# Side-chain swaps in a minibinder against RimM

The target was the ribosome maturation factor RimM from Gammaproteobacteria.

Target sequence: MSKDKQAAPGQPLVVGRITSVFGVKGWVKLYSHTDPMQGIFDYPNWWLKTASGWKSIELNQGRLQGRGLVAAVKGYNDRDLVKEICGMDVYIDASNLPDLDDGDYYWSQLEGLKVITKEGVLLGKVFQMMETGANDVLVVRACEGSFDREERLLPYVPDQYVLSVNLEQQEMVVDWDPEF

Starting binder: EELSFHHYKIKRVSREFDPEEDIEILEKRIKELEEQLKDDDNERLKRRIEIAKKYLEVLKKYLEKLEKKEQ

Co-folded model of the target and the binder:
């Protein structure tokens, strides 16, 4: 038969934050960590980390509103109810992300990886990914043990410049000249 | 205090790296972002432009180095 509801997300991944009340009918304003920012709406099963533990909530509707996002959460139809969840981070269970083909990665998997040249030079760690319209760019910032303190911007081009990604070791090997 | 940098994308198909073409694309993208900034003075947008311009300089230097090797 049907299983009981989970008490907590299996693999919590923060994707946004409920910032404030929007209107009087229980809508809220959101800050999204996804790119594009509406991507947070592709995963309607949210978790909030409250003082008493994890709380499961479900997105009813979401949309752009001006330069930001607004959402309605099922069961939160009244301004006083939604005030209780304002200021909370929005998590999803990362297991709900689709599996990717071998060699493909979510940006969140690449963030934090050590970036080492094929000659063994540590450039730093991936601070963030950036979309340019052409190739995605790795923003690499120095970490303890880095070759120098320079921030570097490397094209994410598998096989040509990004030679390997090892999630177990948390390392990425690149073919890149440290002078850049 | 702390900002989350958890960005995620389902999948992006990368094309072959061509710094001359990428420079043209990036220059066009920077102009588009600068036009948006005129309508919406936004710190996040300013940061994106700053990073994009920095990357443009990297691409130009990289292209110059490749041309020098071909001598």
């Amino acid at each position: 038969m049907s299983k009981d509801k989970q008490a907590a997300p299996g693999q919590p991944l923060v994707v946004g934050r409920i910032t404030s009340v929007f209107g009087v009918k229980g809508w809220v304003k959101l800050y999204s960590h996804t790119d594009p920012m509406q991507g947070i709406f592709d995963y309607p099963n949210w978790w909030l980390k409250t003082a008493s533990g994890w709380k499961s909530i479900e997105l009813n509707q979401g949309r752009l509103q001006g330069r930001g996002l607004v959402a309605a959460v099922k069961g939160y139809n009244d301004r006083d109810l939604v005030k209780e969840i304002c200021g909370m981070d929005v998590y999803i269970d990362a297991s709900n992300l689709p599996d990717l083909d071998d060699g493909d990665y979510y940006w969140s998997q690449l963030e934090g990886l050590k970036v080492i040249t094929k000659e063994g030079v540590l450039l730093g760690k991936v601070f963030q990914m950036m979309e340019t319209g052409a190739n995605d760019v790795l923003v690499v910032r120095a970490c303890e043990g880095s070759f120098d303190r320079e921030e570097r911007l490397l094209p994410y081009v598998p096989d040509q410049y990004v030679l390997s990604v090892n999630l177990e070791q948390q390392e990425m090997v690149v073919d890149w000249d440290p002078e850049f | 205090e702390e900002l989350s940098f958890h960005h995620y994308k389902i999948k992006r198909v990368s094309r072959e790296f061509d710094p001359e073409e990428d420079i043209e694309i990036l220059e066009k993208r920077i102009k588009e972002l600068e036009e948006q900034l005129k309508d919406d003075d936004n710190e996040r947008l300013k940061r994106r432009i700053e990073i994009a311009k920095k990357y443009l300089e990297v691409l130009k230097k990289y292209l110059e180095k490749l041309e020098k090797k071909e001598q």

All structures and effects on binding described here were predicted by a model, not measured in a laboratory.

## p.Glu1Gln and p.Lys11Val

In the binder's N-terminal loop, Glu1 had no steady partner and Lys11 grazed target Asp104. Predicted affinity rose, and this mutant became the best design so far, the basis for further swaps and comparisons.

The pose shifted, and Val11 nestled among target Tyr105, Trp107, Leu110, Met129, Asp136 and Tyr156, pairing backbones with Tyr105. Gln1 stayed free, so the gain probably came from placing an uncharged side chain in this largely hydrophobic pocket.

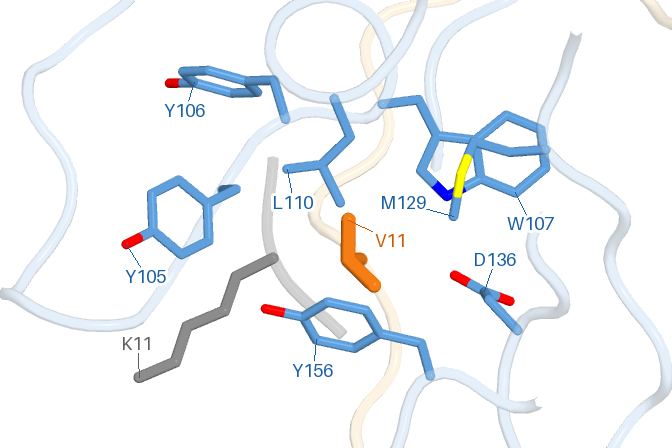
The p.Lys11Val swap near target Tyr105, Trp107 and Tyr156, with the old binder overlaid on the new pose (old side chain gray, new orange, target blue). Only one of the repeated predictions is pictured each time, with dashes for its possible hydrogen bonds; some don't hold up in repeat predictions, and the text doesn't count them.

## p.Arg12Tyr and p.Val58Ala

Binder loop residue Arg12 formed a salt bridge with target Glu131 and hydrogen-bonded to the Gly133 backbone; Val58, in helix 2, brushed target Leu153 and Trp176. Predicted binding was reduced, and both swaps were dropped. Tyr12 retained only a backbone bond to target Asp136, and Ala58 lost contact, so either could have been responsible.

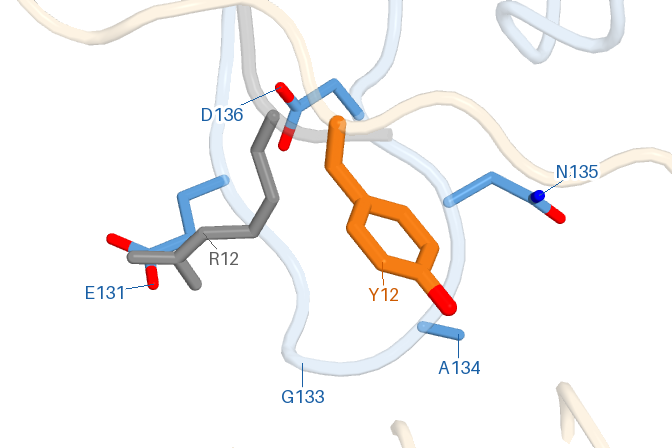
The p.Arg12Tyr swap beside target Glu131, Gly133 and Asp136.

## p.Ser14Thr and p.Arg29Lys

The binder's Ser14 lightly touched target Ala134 and Asn135, as Arg29 in helix 1 did target Thr132. Predicted binding was essentially unchanged, and neither swap was kept. Both conservative replacements remained marginal to the interface.

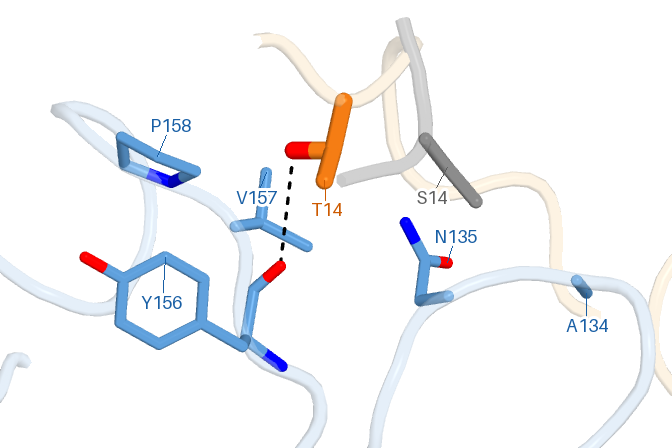
The p.Ser14Thr swap near target Ala134 and Asn135.

## p.Ile10Pro, p.Val13Ser and p.Val58Gln

Binder Ile10 lay against target Leu100 and Tyr106, Val13 against target Tyr156 and Pro158, and Val58 just reached target Leu153 and Trp176. The mutant came out ahead in the prediction, and all three swaps were kept.

Pro10 and Ser13 held the same partners. The longer, polar Gln58 hydrogen-bonded to the target's Leu153 backbone and met Phe180, a plausible but unisolated source of the gain.

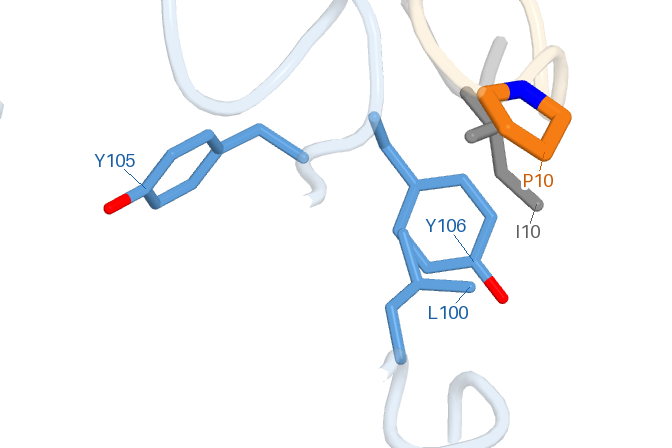
The p.Ile10Pro swap against target Leu100 and Tyr106.

## p.Pro10Phe and p.Ile51Tyr

Binder Pro10 contacted target Leu100 and Tyr106, while Ile51 in helix 2 rested on target Met130 and Leu153. Predicted affinity held about level, so the best design so far stood. Tyr51 added hydrogen bonds to target Arg141 and Glu151, and Phe10 reached target Asp104, but binder Val11 lost some packing, perhaps cancelling any benefit.

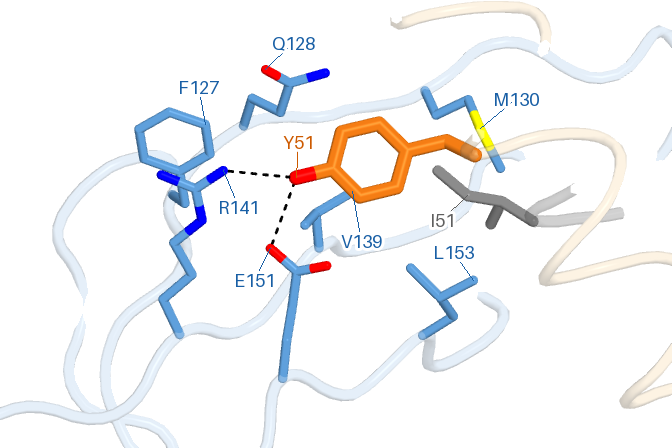
The p.Ile51Tyr swap among target Met130, Arg141, Glu151 and Leu153.

## p.Leu26His and p.Tyr55Asp

Leu26 in binder helix 1 touched target Thr132, and Tyr55 in helix 2 covered target Met130, Thr132, Val137, Leu153 and Pro155. Predicted affinity fell sharply, and the mutant was discarded. It could not be placed reliably on the target. Putting a charge on this mostly nonpolar patch was probably costly, though His26 may have contributed.

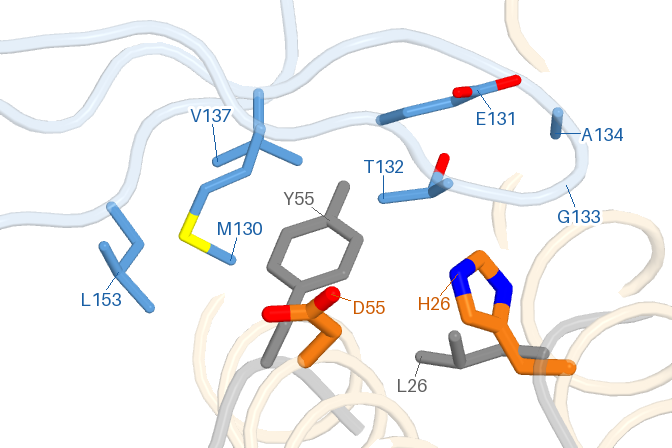
The p.Tyr55Asp and p.Leu26His swaps near target Met130, Thr132 and Val137.

## p.Tyr8Gly and p.Pro10Lys

In the binder loop, Tyr8 contacted target Leu13, Val15, Thr34, Tyr43 and Leu97, and Pro10 met target Leu100 and Tyr106. The calculation showed no clear preference, and neither swap was adopted. Lys10 kept both partners, while Gly8 gave up nearly all the ring's packing, suggesting that it contributed little.

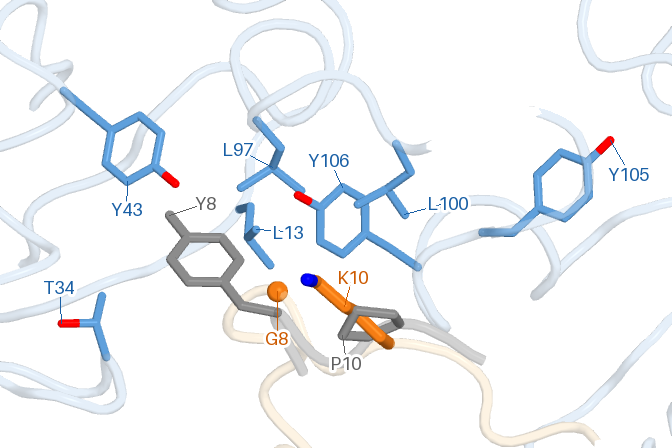
The p.Tyr8Gly and p.Pro10Lys swaps near target Tyr43, Leu97 and Tyr106.

## p.Phe5Gln, p.Leu26Tyr and p.Tyr62Trp

Binder Phe5, Leu26 and Tyr62 leaned on target His33, Thr132 and Phe180, respectively. The calculation strongly disfavored this mutant, which was set aside. Gln5 left target His33, Tyr26 kept its partner, and Trp62 added target Pro155, Tyr161 and Trp176. Lost loop packing or excess bulk on the helices might explain the result.

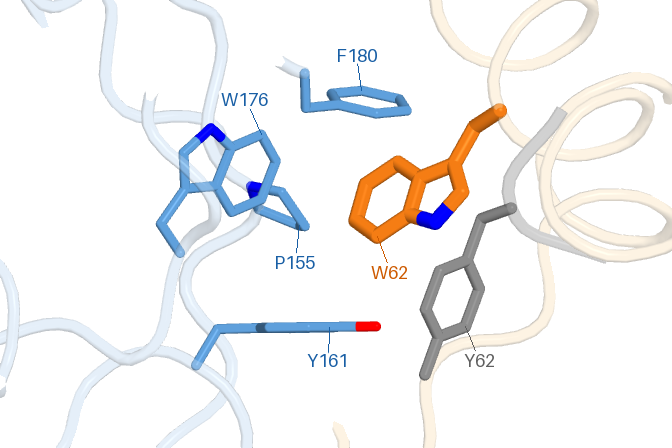
The p.Tyr62Trp swap among target Pro155, Tyr161, Trp176 and Phe180.

## p.Glu2Asp, p.Tyr8Leu and p.Phe17Tyr

Binder Glu2 sat near the like-charged target Asp89, Tyr8 on the patch around target Tyr43, and Phe17 on target Pro155, Val157 and Tyr161. The mutant came out behind in the prediction and was dropped. Asp2 lost contact, Leu8 touched target Tyr43 and Ile92, and Tyr17 added target Gln160. These contacts did not explain the decline.

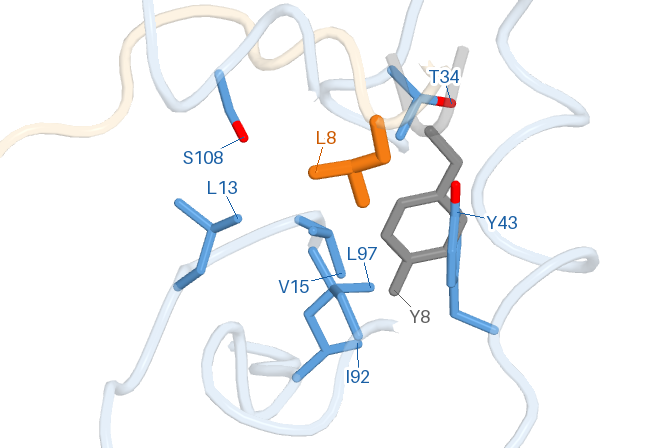
The p.Tyr8Leu swap near target Tyr43 and Ile92.

## p.Ser14Leu and p.Arg15Gly

The backbone of binder Ser14 hydrogen-bonded to target Asn135, whereas Arg15 had no lasting contact. Predicted binding improved, and both swaps were carried forward.

Leu14 kept that bond and packed against target Ala134 and Asn135. Gly15 made only glancing contact, but binder Ser13 and Glu16 gained hydrogen bonds to target Asn135. Leucine's nonpolar surface, glycine's flexibility or both may have seated the loop better.

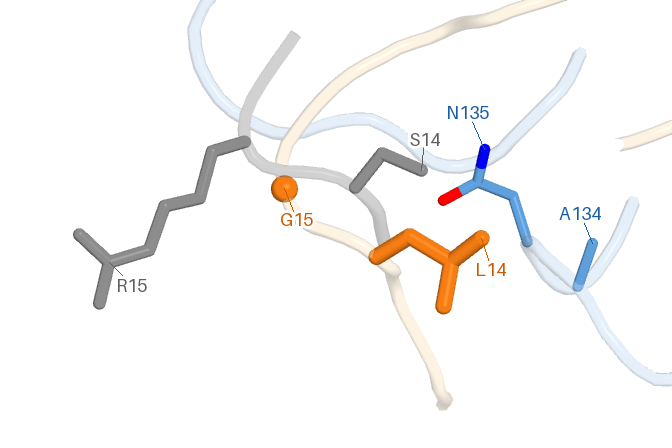
The p.Ser14Leu and p.Arg15Gly swaps beside target Ala134 and Asn135.

## p.Phe17Gln and p.Lys54Tyr

Binder Phe17 lay on target Pro155, Tyr161 and Phe180; Lys54, in helix 2, crossed target Leu153 and paired with Glu151. Predicted binding was greatly reduced, and neither swap survived. Gln17 hydrogen-bonded to target Gln160 and Tyr161, and Tyr54 kept only target Leu153. The new bonds apparently could not offset losing the ring and the salt bridge.

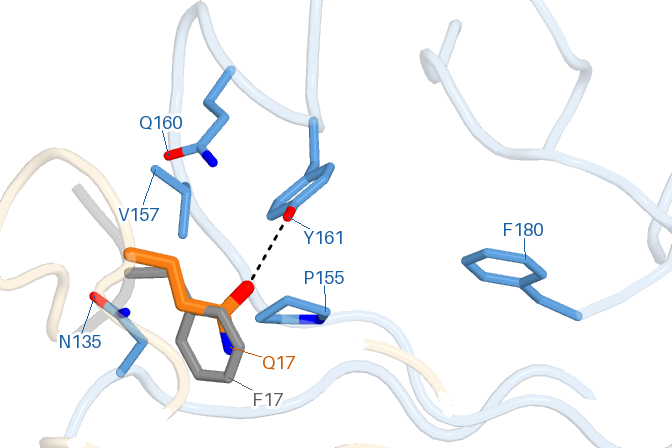
The p.Phe17Gln swap near target Pro155, Gln160 and Tyr161.

## p.Leu3Glu, p.Pro10Leu and p.Lys65His

Binder Leu3 grazed target Val14, Pro10 met target Leu100 and Tyr106, and Lys65 in helix 2 bonded to the target's Glu179 backbone. Predicted affinity fell, leaving the best design so far in place. Glu3 lost contact, Leu10 kept its partners, and His65 traded the hydrogen bond for packing against target Phe180, possibly a poor exchange.

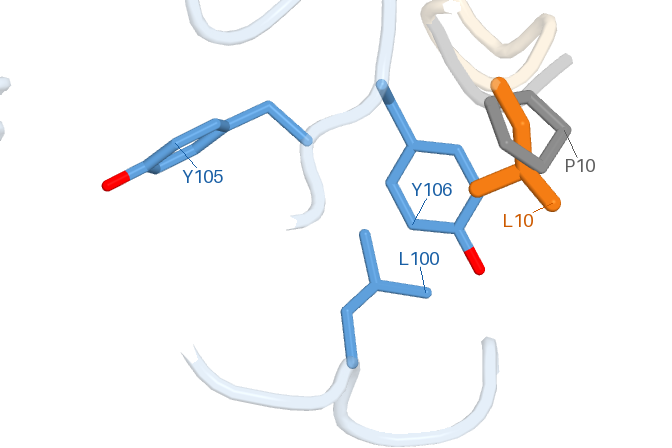
The p.Pro10Leu swap against target Leu100 and Tyr106.

## p.Leu26Phe and p.Lys54Met

Binder Leu26 rested on target Thr132, and Lys54 made its salt bridge with target Glu151. This mutant came out far behind in the prediction and was rejected. Phe26 additionally reached target Met130, but neutral Met54 could not form the bridge. The missing charge, the bulkier ring or both probably hurt.

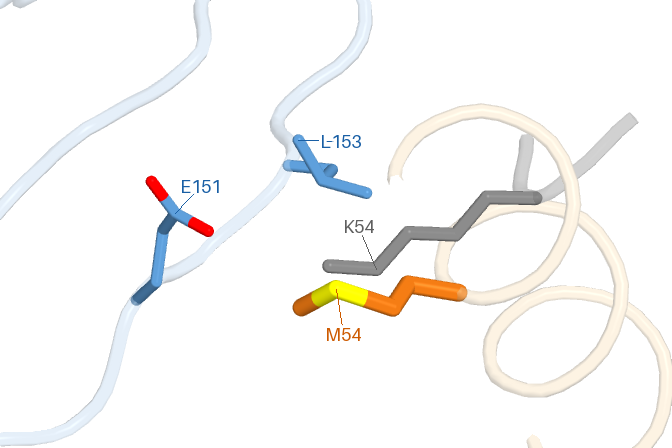
The p.Lys54Met swap beside target Glu151 and Leu153.

## p.Lys9Arg and p.Tyr62Met

Binder Lys9 lay along target Trp107 and paired with Glu131; Tyr62 bonded to target Asp177 and touched Glu179 and Phe180. The calculation favored the mutant, making it the best design so far.

Arg9 preserved lysine's contacts, Met62 settled on target Trp176 and Phe180, and binder Arg29 gained a salt bridge to target Glu131. Flexible methionine may have suited the aromatic pair, although neither swap was tested alone.

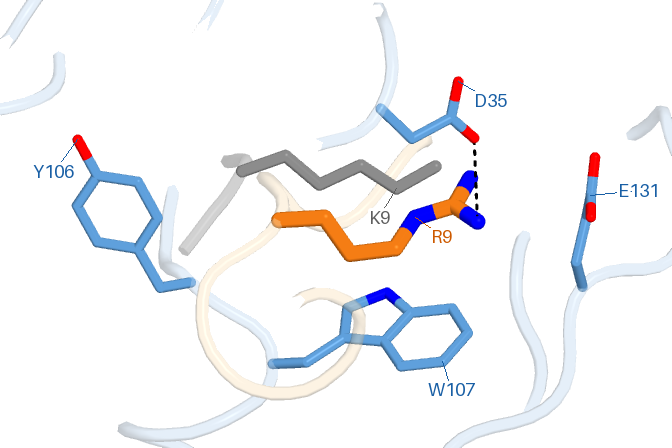
The p.Lys9Arg swap near target Trp107 and Glu131.

## p.Phe17Val and p.Lys54Leu

Binder Phe17 contacted target Pro155 and Tyr161, and Lys54 engaged target Glu151 and Leu153. Predicted binding was reduced, so both swaps were dropped. Val17 kept both partners, whereas Leu54 only skimmed target Leu153. The lost salt bridge was again a likely cause, alongside the missing ring.

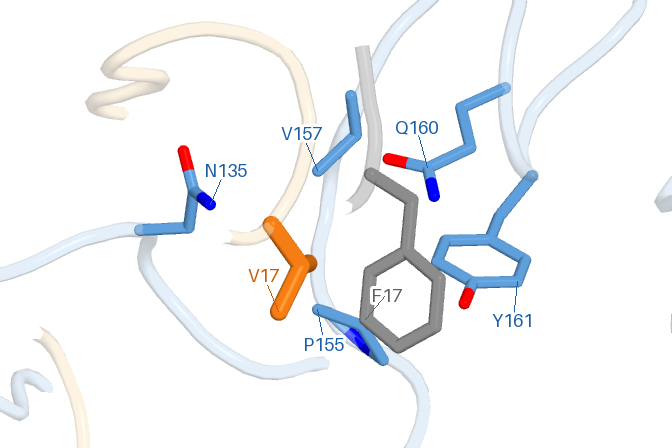
The p.Phe17Val swap near target Pro155 and Tyr161.

## p.Leu3Asn and p.Arg48Glu

Binder Leu3 touched target Leu13, while Arg48 in helix 2 lay on target Met130 and bonded to the Glu131 backbone. Predicted affinity hardly moved, and neither swap was retained. Asn3 and Glu48 largely lost these contacts, which therefore appeared dispensable.

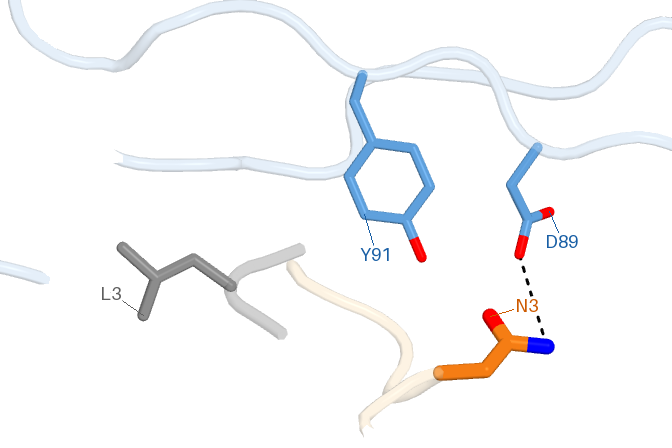
The p.Leu3Asn swap near target Asp89 and Tyr91, with the old binder overlaid on the new pose.

## p.His6Pro and p.Tyr8Glu

Binder His6 leaned on target Trp107, and Tyr8 on target Thr34, Tyr43 and Leu97. Predicted binding was about the same, and the swaps were not kept. Pro6 moved to target His33, Glu8 retained target Thr34 and Tyr43, and the loop lost backbone bonds to target Trp107 and Ser108. This stretch seemed to tolerate rearrangement.

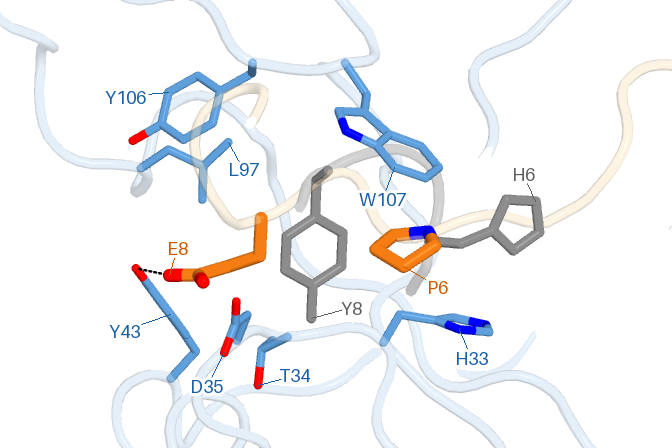
The p.Tyr8Glu and p.His6Pro swaps near target His33, Thr34, Tyr43 and Trp107.

## The resulting design

The overall best design carried p.Glu1Gln, p.Lys9Arg, p.Ile10Pro, p.Lys11Val, p.Val13Ser, p.Ser14Leu, p.Arg15Gly, p.Val58Gln and p.Tyr62Met. It came out far ahead of the start in the prediction, with a confidently modelled interface.

Final binder: QELSFHHYRPVRSLGEFDPEEDIEILEKRIKELEEQLKDDDNERLKRRIEIAKKYLEQLKKMLEKLEKKEQ

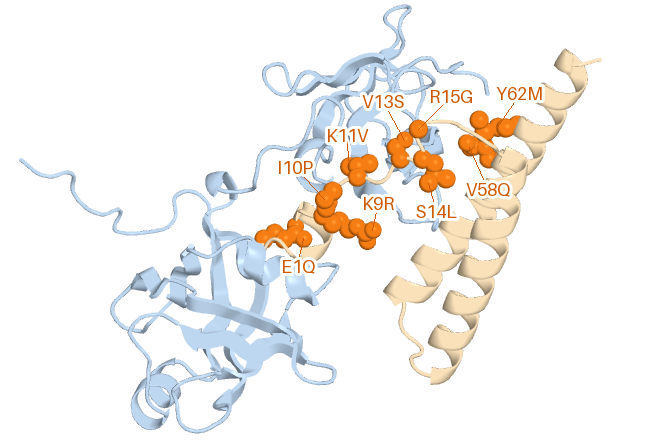
The whole final complex, with the target pale blue, the binder pale orange and side chains that differ from the start as orange spheres.

## What RimM wanted from a binder

In the binder loop, the predictions favored a compact hydrophobic residue at 11, in the pocket around target Tyr105, Trp107 and Tyr156, and Ser13, Leu14 and Gly15 around target Asn135. On helix 2, they favored aromatic Tyr55 over target Met130 and Val137, positive Lys54 opposite target Glu151, hydrogen-bonding Gln58 at the target's Leu153 backbone, and nonpolar Met62 against target Trp176 and Phe180, which arrived with binder Arg9. Because swaps came in groups, these individual preferences remained inferences.

Binder positions 8 and 10 accepted very different side chains in several mutants, and extra contacts alone did not ensure a predicted gain. The calculations argued against an acidic residue at binder position 55, a ring in place of Leu26, replacing Phe17, or removing the charge of Lys54.